# Reshaping a minibinder against a Syntrophus lytic transglycosylase domain-containing protein

The target was a lytic transglycosylase domain-containing protein from Syntrophus, or possibly one domain of it.

Target sequence: MQHLKDKKADLGDRDLWIAADAIWRESQDRNVDYRLILALIEVESNYQHDVVSPDGSRGFMQLKPSTARVIAKKTDLSGNGPLNLFDPRVNIKIGVYFLSQLMTEFKTVRKALYAYNVGPHRAKRNIAKLPLHKDPQSPFTRRVMLAFQNNLSTLPAF

Starting minibinder: MSERERKLSILRIFIILNPGSSPEEVEERFRLGEAALDGDEEALREALERFPDLAEVVEVLRA

Backbone model:
């Protein structure tokens, strides 16, 4: 709990409730532990819905617009124009769907997180180059896993 | 999952998304929010005075 003072959502109270509802809903719909979703949001955006990274990644789950467009076609968000990746409901829906697909494809949480960070194609190539006994280790994956472990110890299961 | 468990889960996620809270404040928000969600009107009044963002979410979840 020592870092909660430095974690600040930049949303109004209504938008925070919308984000919380979206995290719960998508956790249930995609069978992804909400404590993992929270860990990823913490590392990606520090709970800030309006963050844009130098590579163009946006919002709570730091989605690239190109990735979001592909994923949105697989959800009910496909539509008539640009996705609003600063909208917490849109961002979380797409991000959790993407994470869930990577977890299915890569089989372990660590490999899925690596693929989330570097992209699935690069992840496949890099994992194929590893000795059979090694998982991909990166600062990103380590930070998310540590945050996830903390959440597992401090937050209830659904 | 029961409706209470769903509401409580959403409430807990909301509290975590407000990262400016001290550890003591986070524990207090959990305590007051859970009690208010369960119908404790004194907890809701205290939340309204001390944590209006929390009180608003509880009112939305109770509706």

No laboratory measurements stand behind the structures and binding outcomes described here; all of them are computed predictions.

## Helices 1 and 4 around target W17 and A20

Round 1 made two swaps in the binder, L17F and D53Y. In helix 1, L17 had rested against target A19, A20, I23 and Y47, while D53 in helix 4 had touched the similarly charged target D13. The pair was predicted to impair binding and was dropped. No reliable arrangement of the complex emerged. One of the added rings may have been too bulky, but the two effects could not be separated.

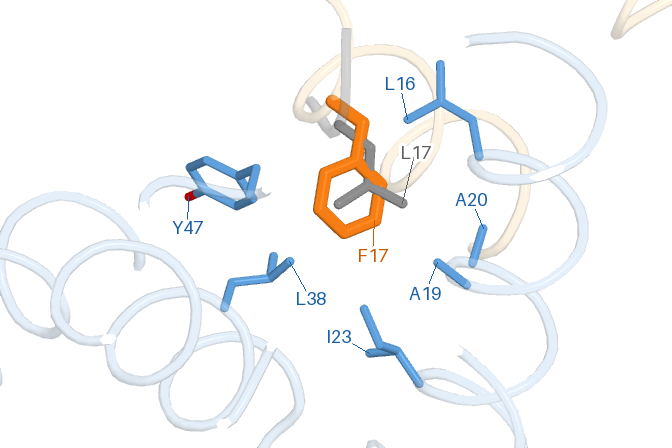
The binder's L17F swap, with the old side chain in gray, the new one in orange and target residues including A19, A20, I23 and Y47 in blue. Here and below, any dashes link polar atoms that lie close in one sampled model; the discussion ignores those that don't recur across predictions.

Round 2 tried V60M in binder helix 4, where valine had leaned on target W17. The swap was predicted to be tolerated, with no clear gain, so the starting design remained the current lead. Methionine met the same tryptophan, suggesting that either nonpolar side chain could cover the ring.

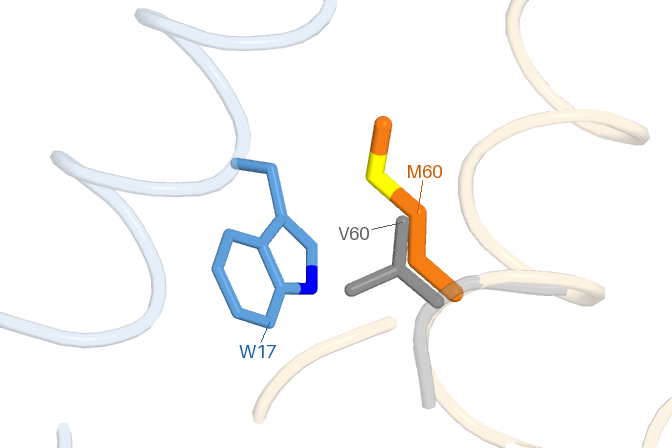
Binder swap V60M beside target W17.

Round 3 combined F14I with D53A. Binder F14 had contacted target L16 and W17, and D53 had sat against target D13. The variant underperformed in silico and was set aside. Its placement on the target was uncertain, and any benefit from removing the charge repulsion was apparently outweighed.

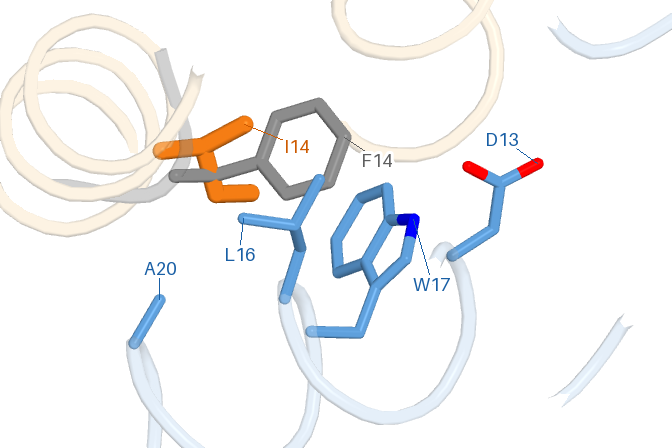
Binder swap F14I with target D13, L16, W17 and A20.

Round 4 paired L17F with V26I. Binder L17 had occupied the patch formed by target A19, A20, I23 and Y47, whereas V26 in helix 2 had no lasting contact with the target. The swaps were predicted to destabilize the complex and were not kept. No dependable binding geometry was found. With L17F shared by two setbacks, a poorly fitting ring became a plausible cause, though it was not tested alone.

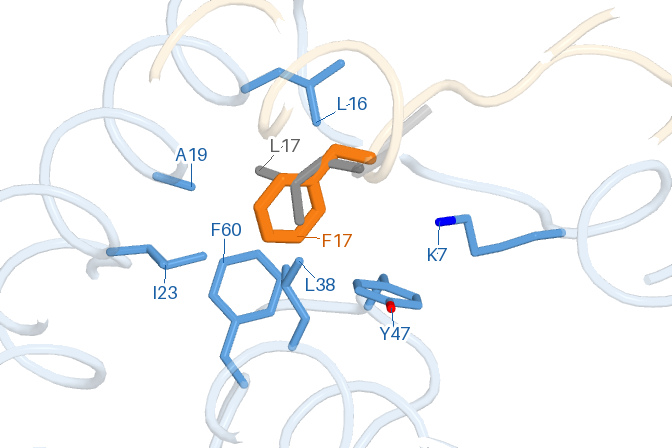
Binder swap L17F near target L16, A19, I23, L38 and Y47.

Round 5 introduced N18D, in the loop after binder helix 1, along with V26I. Neither original residue had touched the target consistently. Predicted binding was essentially unchanged, and the current lead stayed. D18 only grazed target L16, and I26 made no stable contact. Tolerance of V26I here cast further suspicion on L17F in round 4.

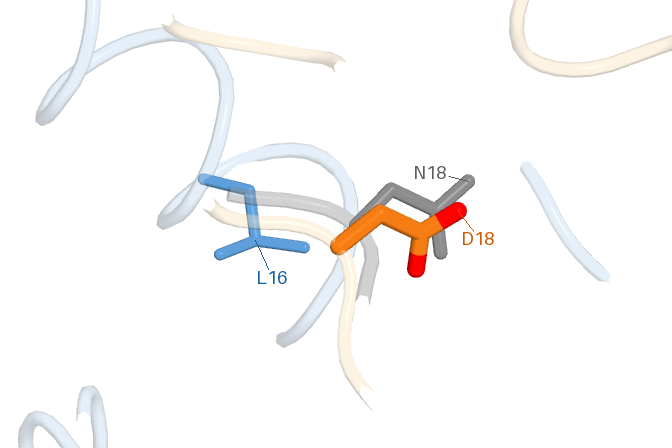
Binder swap N18D next to target L16.

## Helix 1 and the surface lined by target I23, L38 and Y47

Round 6 brought I13V together with V26L. Binder I13 had nestled among target A20, I23, W24, Y34 and F158, while V26 had no regular partner on the target. The combination was predicted to be damaging and was discarded. The binder could not be placed with certainty. Valine is one carbon smaller than isoleucine and may have underfilled this hydrophobic pocket, although V26L could also have contributed.

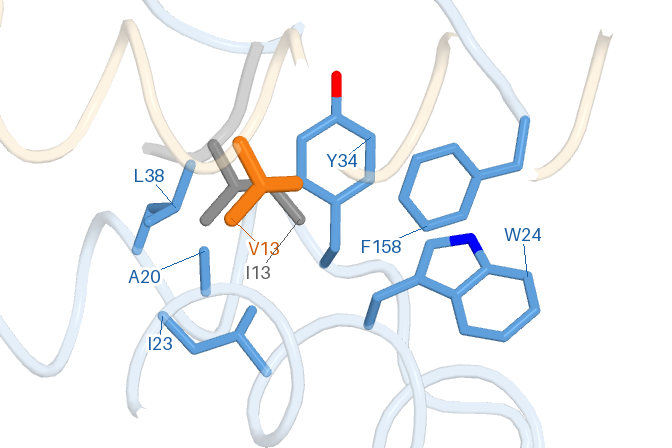
Binder swap I13V among target A20, I23, W24, Y34 and F158.

Round 7 tested L17I alone, at the binder leucine that had touched target A19, A20, I23 and Y47. The swap was predicted to improve binding, and the variant became the current lead. I17 kept target A20 and Y47, and met L16 in place of A19 and I23. Isoleucine matches leucine in size but branches closer to the backbone, so the gain probably came from shape.

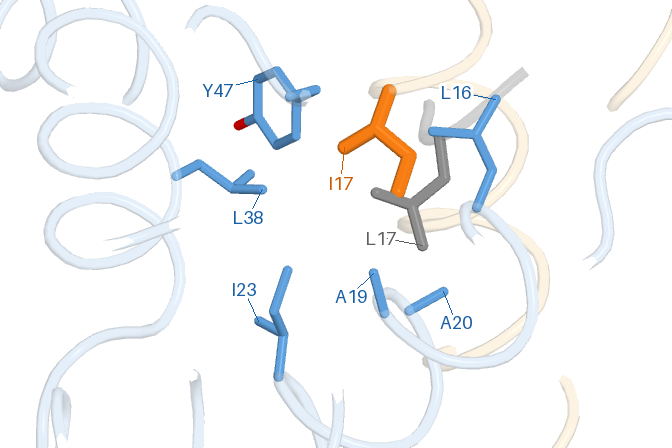
Binder swap L17I with target L16, A19, A20, I23 and Y47.

Round 8 made the single swap I13F, where the binder's isoleucine had filled the space between target A20, I23, W24, Y34 and F158. It underperformed in silico by a wide margin and was rejected. There was no trustworthy model of the new contacts. Although the pocket was rich in aromatic residues, it may have had no room for another rigid ring.

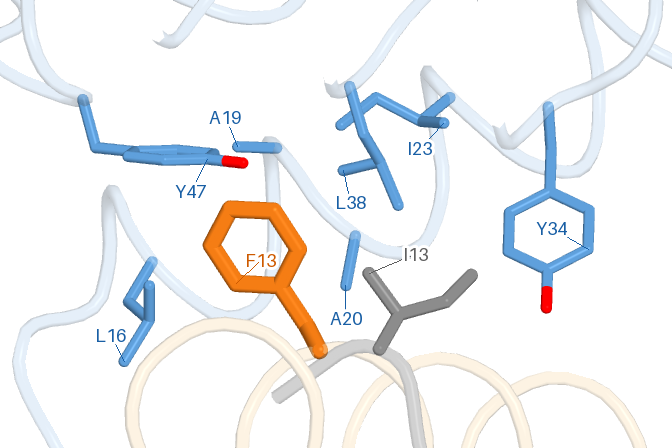
Binder swap I13F near target A20, I23, Y34, L38 and Y47.

Round 9 joined I16V to V60M. Binder I16 had lain against target L38 and L155, and V60 against target W17. Together the swaps were predicted to stabilize the complex, and both entered the current lead. Each new residue kept the same partners, while binder F14 lost its contact with target W17. These contacts did not explain the gain. V60M had been neutral alone, but in an earlier design, so the benefit could have come from I16V or from the combination.

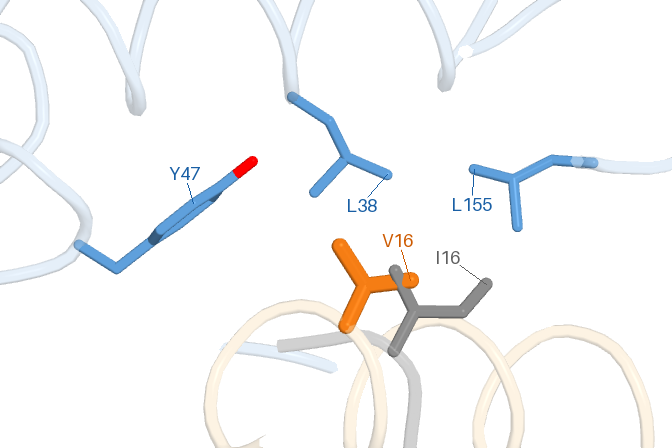
Binder swap I16V with target L38, Y47 and L155.

Round 10 placed two tryptophans in binder helix 1, I13W and I17W. I13 had sat in its pocket by target W24 and Y34, and I17 in the current lead had touched target L16, A19, A20 and Y47. The pair was predicted to impair binding severely and went no further. No convincing complex was obtained. These positions lay about one helical turn apart, and two such large rings probably crowded the contact face.

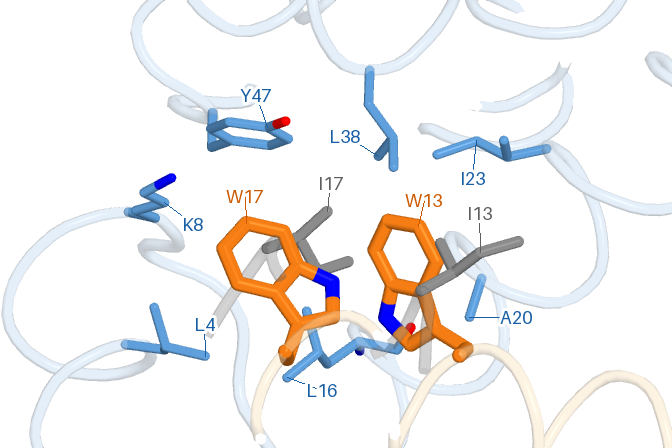
Binder swaps I13W and I17W near target L16, A20, I23, L38 and Y47.

Round 11 coupled I13A with V57I. Binder I13 had contacted target A20, I23, W24, Y34 and F158, and V57 in helix 4 had touched target W17. The change was predicted to be highly damaging, leaving the current lead in place. The new contacts were unresolved. Alanine likely left much of the pocket empty, though a cost from V57I could not be excluded.

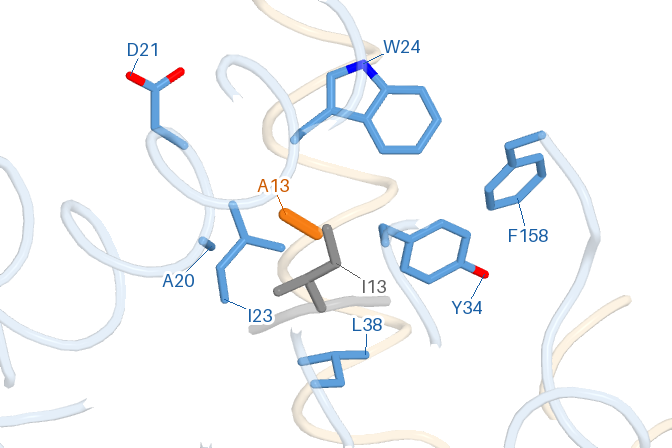
Binder swap I13A with target A20, I23, W24, Y34 and F158.

Round 12 applied I13L by itself, changing only the branching of the binder residue held between target A20, I23, W24, Y34 and F158. It was predicted to destabilize the complex greatly and was not adopted. The modelled binding position was unreliable. Because size and hydrophobicity were preserved, the result suggested that the pocket depended on isoleucine's particular shape.

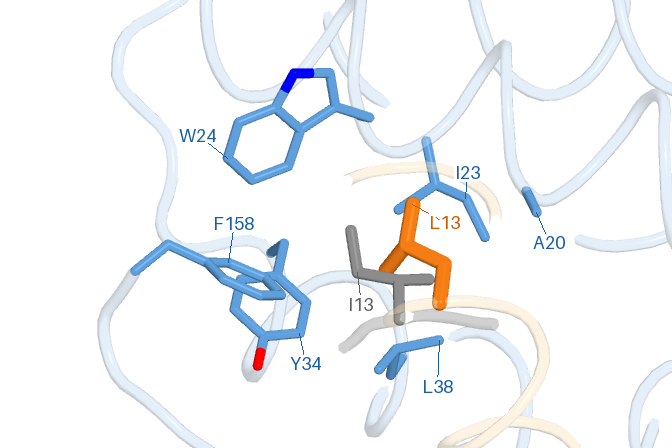
Binder swap I13L among target A20, I23, W24, Y34, L38 and F158.

## Helix 1 along target W24 and the C-terminal tail

Round 13 replaced two binder arginines through R6E and R12F. R6 had lain on target W24, and R12 on target P156. The variant strongly underperformed in silico and was abandoned. It gave no credible bound structure to inspect. Arginine's long side chain can pack against rings, so either swap may have removed useful packing, and the shift toward negative charge may have suited nearby target D21 poorly.

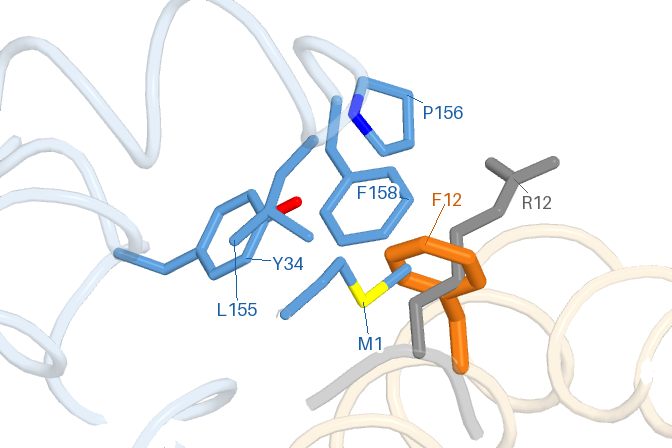
Binder swap R12F near target Y34, L155, P156 and F158.

Round 14 combined S9D with the reversal V16I. Binder S9 had touched target F158, and V16 had touched target L38 and L155. The pair was predicted to be roughly neutral and was not carried forward. D9 retained F158 and both packed against and hydrogen-bonded to target W24, while I16 kept valine's partners. Elsewhere, binder M1 lost target F158, and binder R6 came near the likewise positive target R25. These costs may have offset the new hydrogen bond.

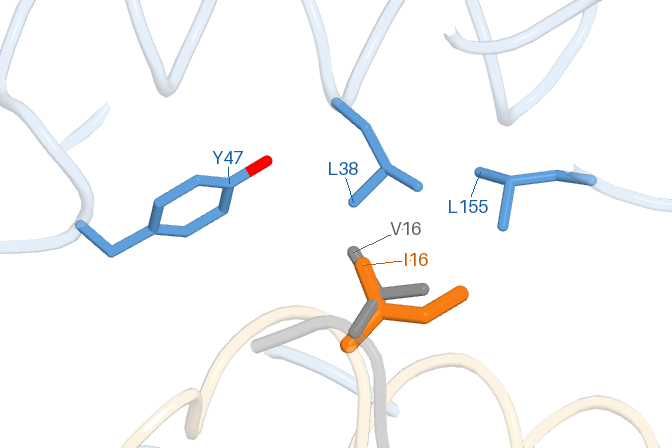
Binder swap V16I beside target L38, Y47 and L155.

Round 15 put polar side chains into binder helix 1 with I13K and V16Q. I13 had occupied the pocket bordered by target W24, Y34 and F158, and V16 had met target L38 and L155. The swaps were predicted to impair binding sharply, and neither was retained. No bound arrangement could be trusted. Burying a charge and an amide against nonpolar residues would strip them of water with little compensation, a likely reason for the loss.

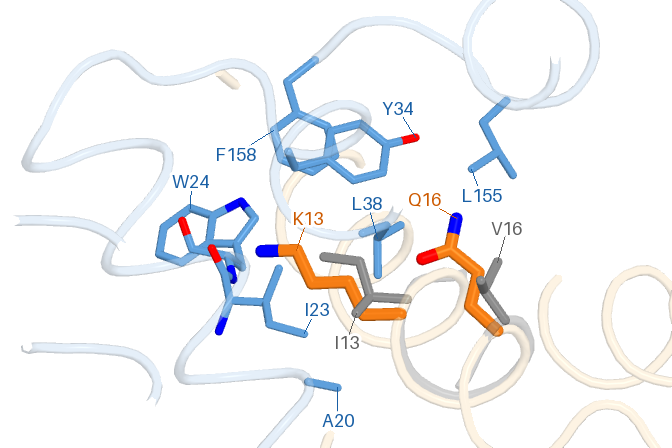
Binder swaps I13K and V16Q, laid onto the earlier design's pose, with target I23, W24, Y34, L38, L155 and F158.

## The flanks of helix 1 at target L16 and L155

Round 16 made the swaps F14A and L48R. In the current lead, binder F14 had rested only on target L16, and L48 in helix 3 had no persistent target contact. This variant far outperformed the current lead in silico and replaced it. A14 merely brushed target L16 and A20, and R48 formed no regular contact, so the contacts offered no direct explanation. A small residue at position 14 may have let neighboring side chains settle against the target in a way that the isoleucine of round 3 could not. L48R might instead have acted through the binder's own fold or charge, and neither swap was isolated.

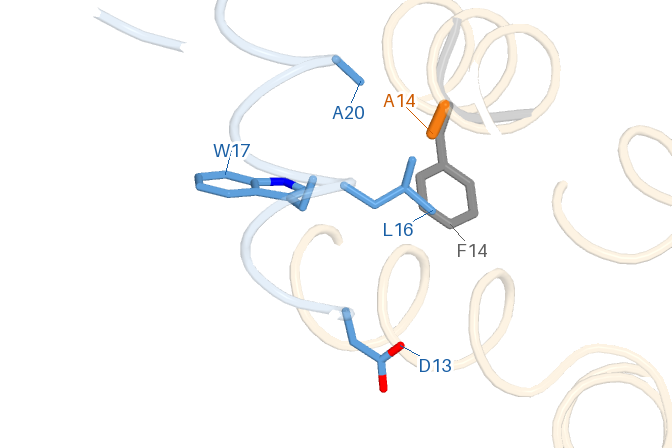
Binder swap F14A with target D13, L16, W17 and A20.

Round 17 tried V16L, where the binder's valine had bridged target L38 and L155. It was predicted to be tolerated without being advantageous, so valine stayed. The new leucine touched target L155 but no longer L38, suggesting that this site accepted several aliphatic shapes.

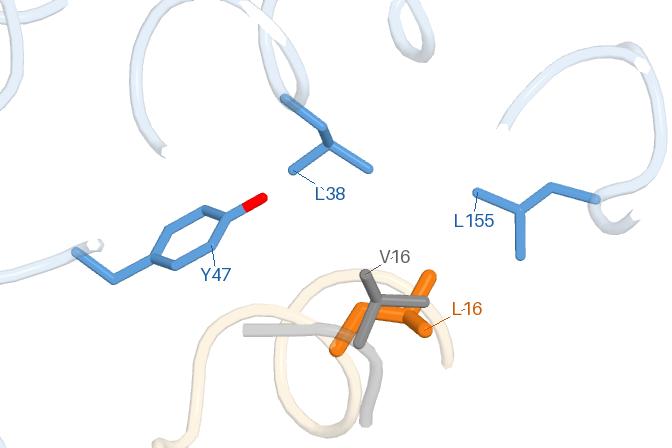
Binder swap V16L near target L38, Y47 and L155.

## The interface as a whole

The best design overall came from round 16 and carried F14A, I16V, L17I, L48R and V60M. It outperformed the starting design in silico by a large margin, and its interface was modelled with confidence.

Final minibinder: MSERERKLSILRIAIVINPGSSPEEVEERFRLGEAALDGDEEALREARERFPDLAEVVEMLRA

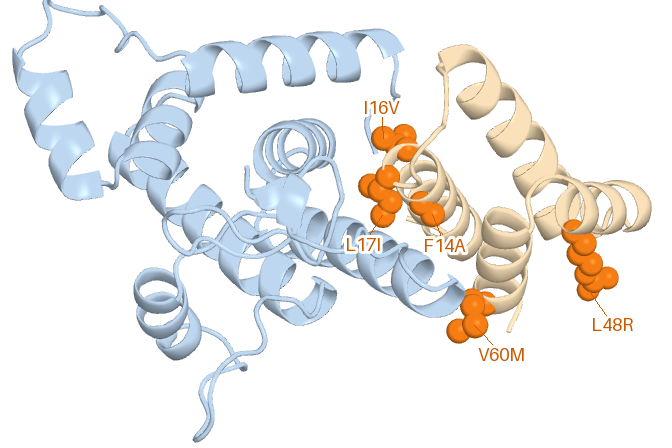
The whole final complex, with the target in pale blue, the binder in pale orange and the side chains that differ from the start as orange spheres.

The predictions favored a binder whose helix 1 presented compact, precisely shaped nonpolar side chains. At its center, I13 fitted among target A20, I23, W24, Y34 and F158, and every variant that replaced it fared worse. Position 17 preferred isoleucine to leucine against target L16, A19, A20 and Y47. Position 16, facing target L38 and L155, was more permissive, with valine retained and leucine comparable. Alanine at position 14 was favored in company with arginine at position 48.

Around this core, binder M1, S9, I10 and R12 covered the surface from target A20, D21 and W24 to the tail at L155, P156 and F158. Binder R6 lay on target W24 and formed a salt bridge with D21, and binder N18 touched target L16. Helix 4 supplied a second nonpolar patch, with V57, M60 and L61 against target W17. Binder D53 and E56 remained near the negative target D13, and no round showed a benefit from relieving that repulsion.

The predictions argued against aromatic rings at binder positions 13 and 17, against shrinking or rebranching I13, against making positions 13 and 16 polar together, and against the joint replacement of R6 and R12. What they favored most consistently was isoleucine at both 13 and 17, supported by modest aliphatic neighbors and nonpolar cover for target W17.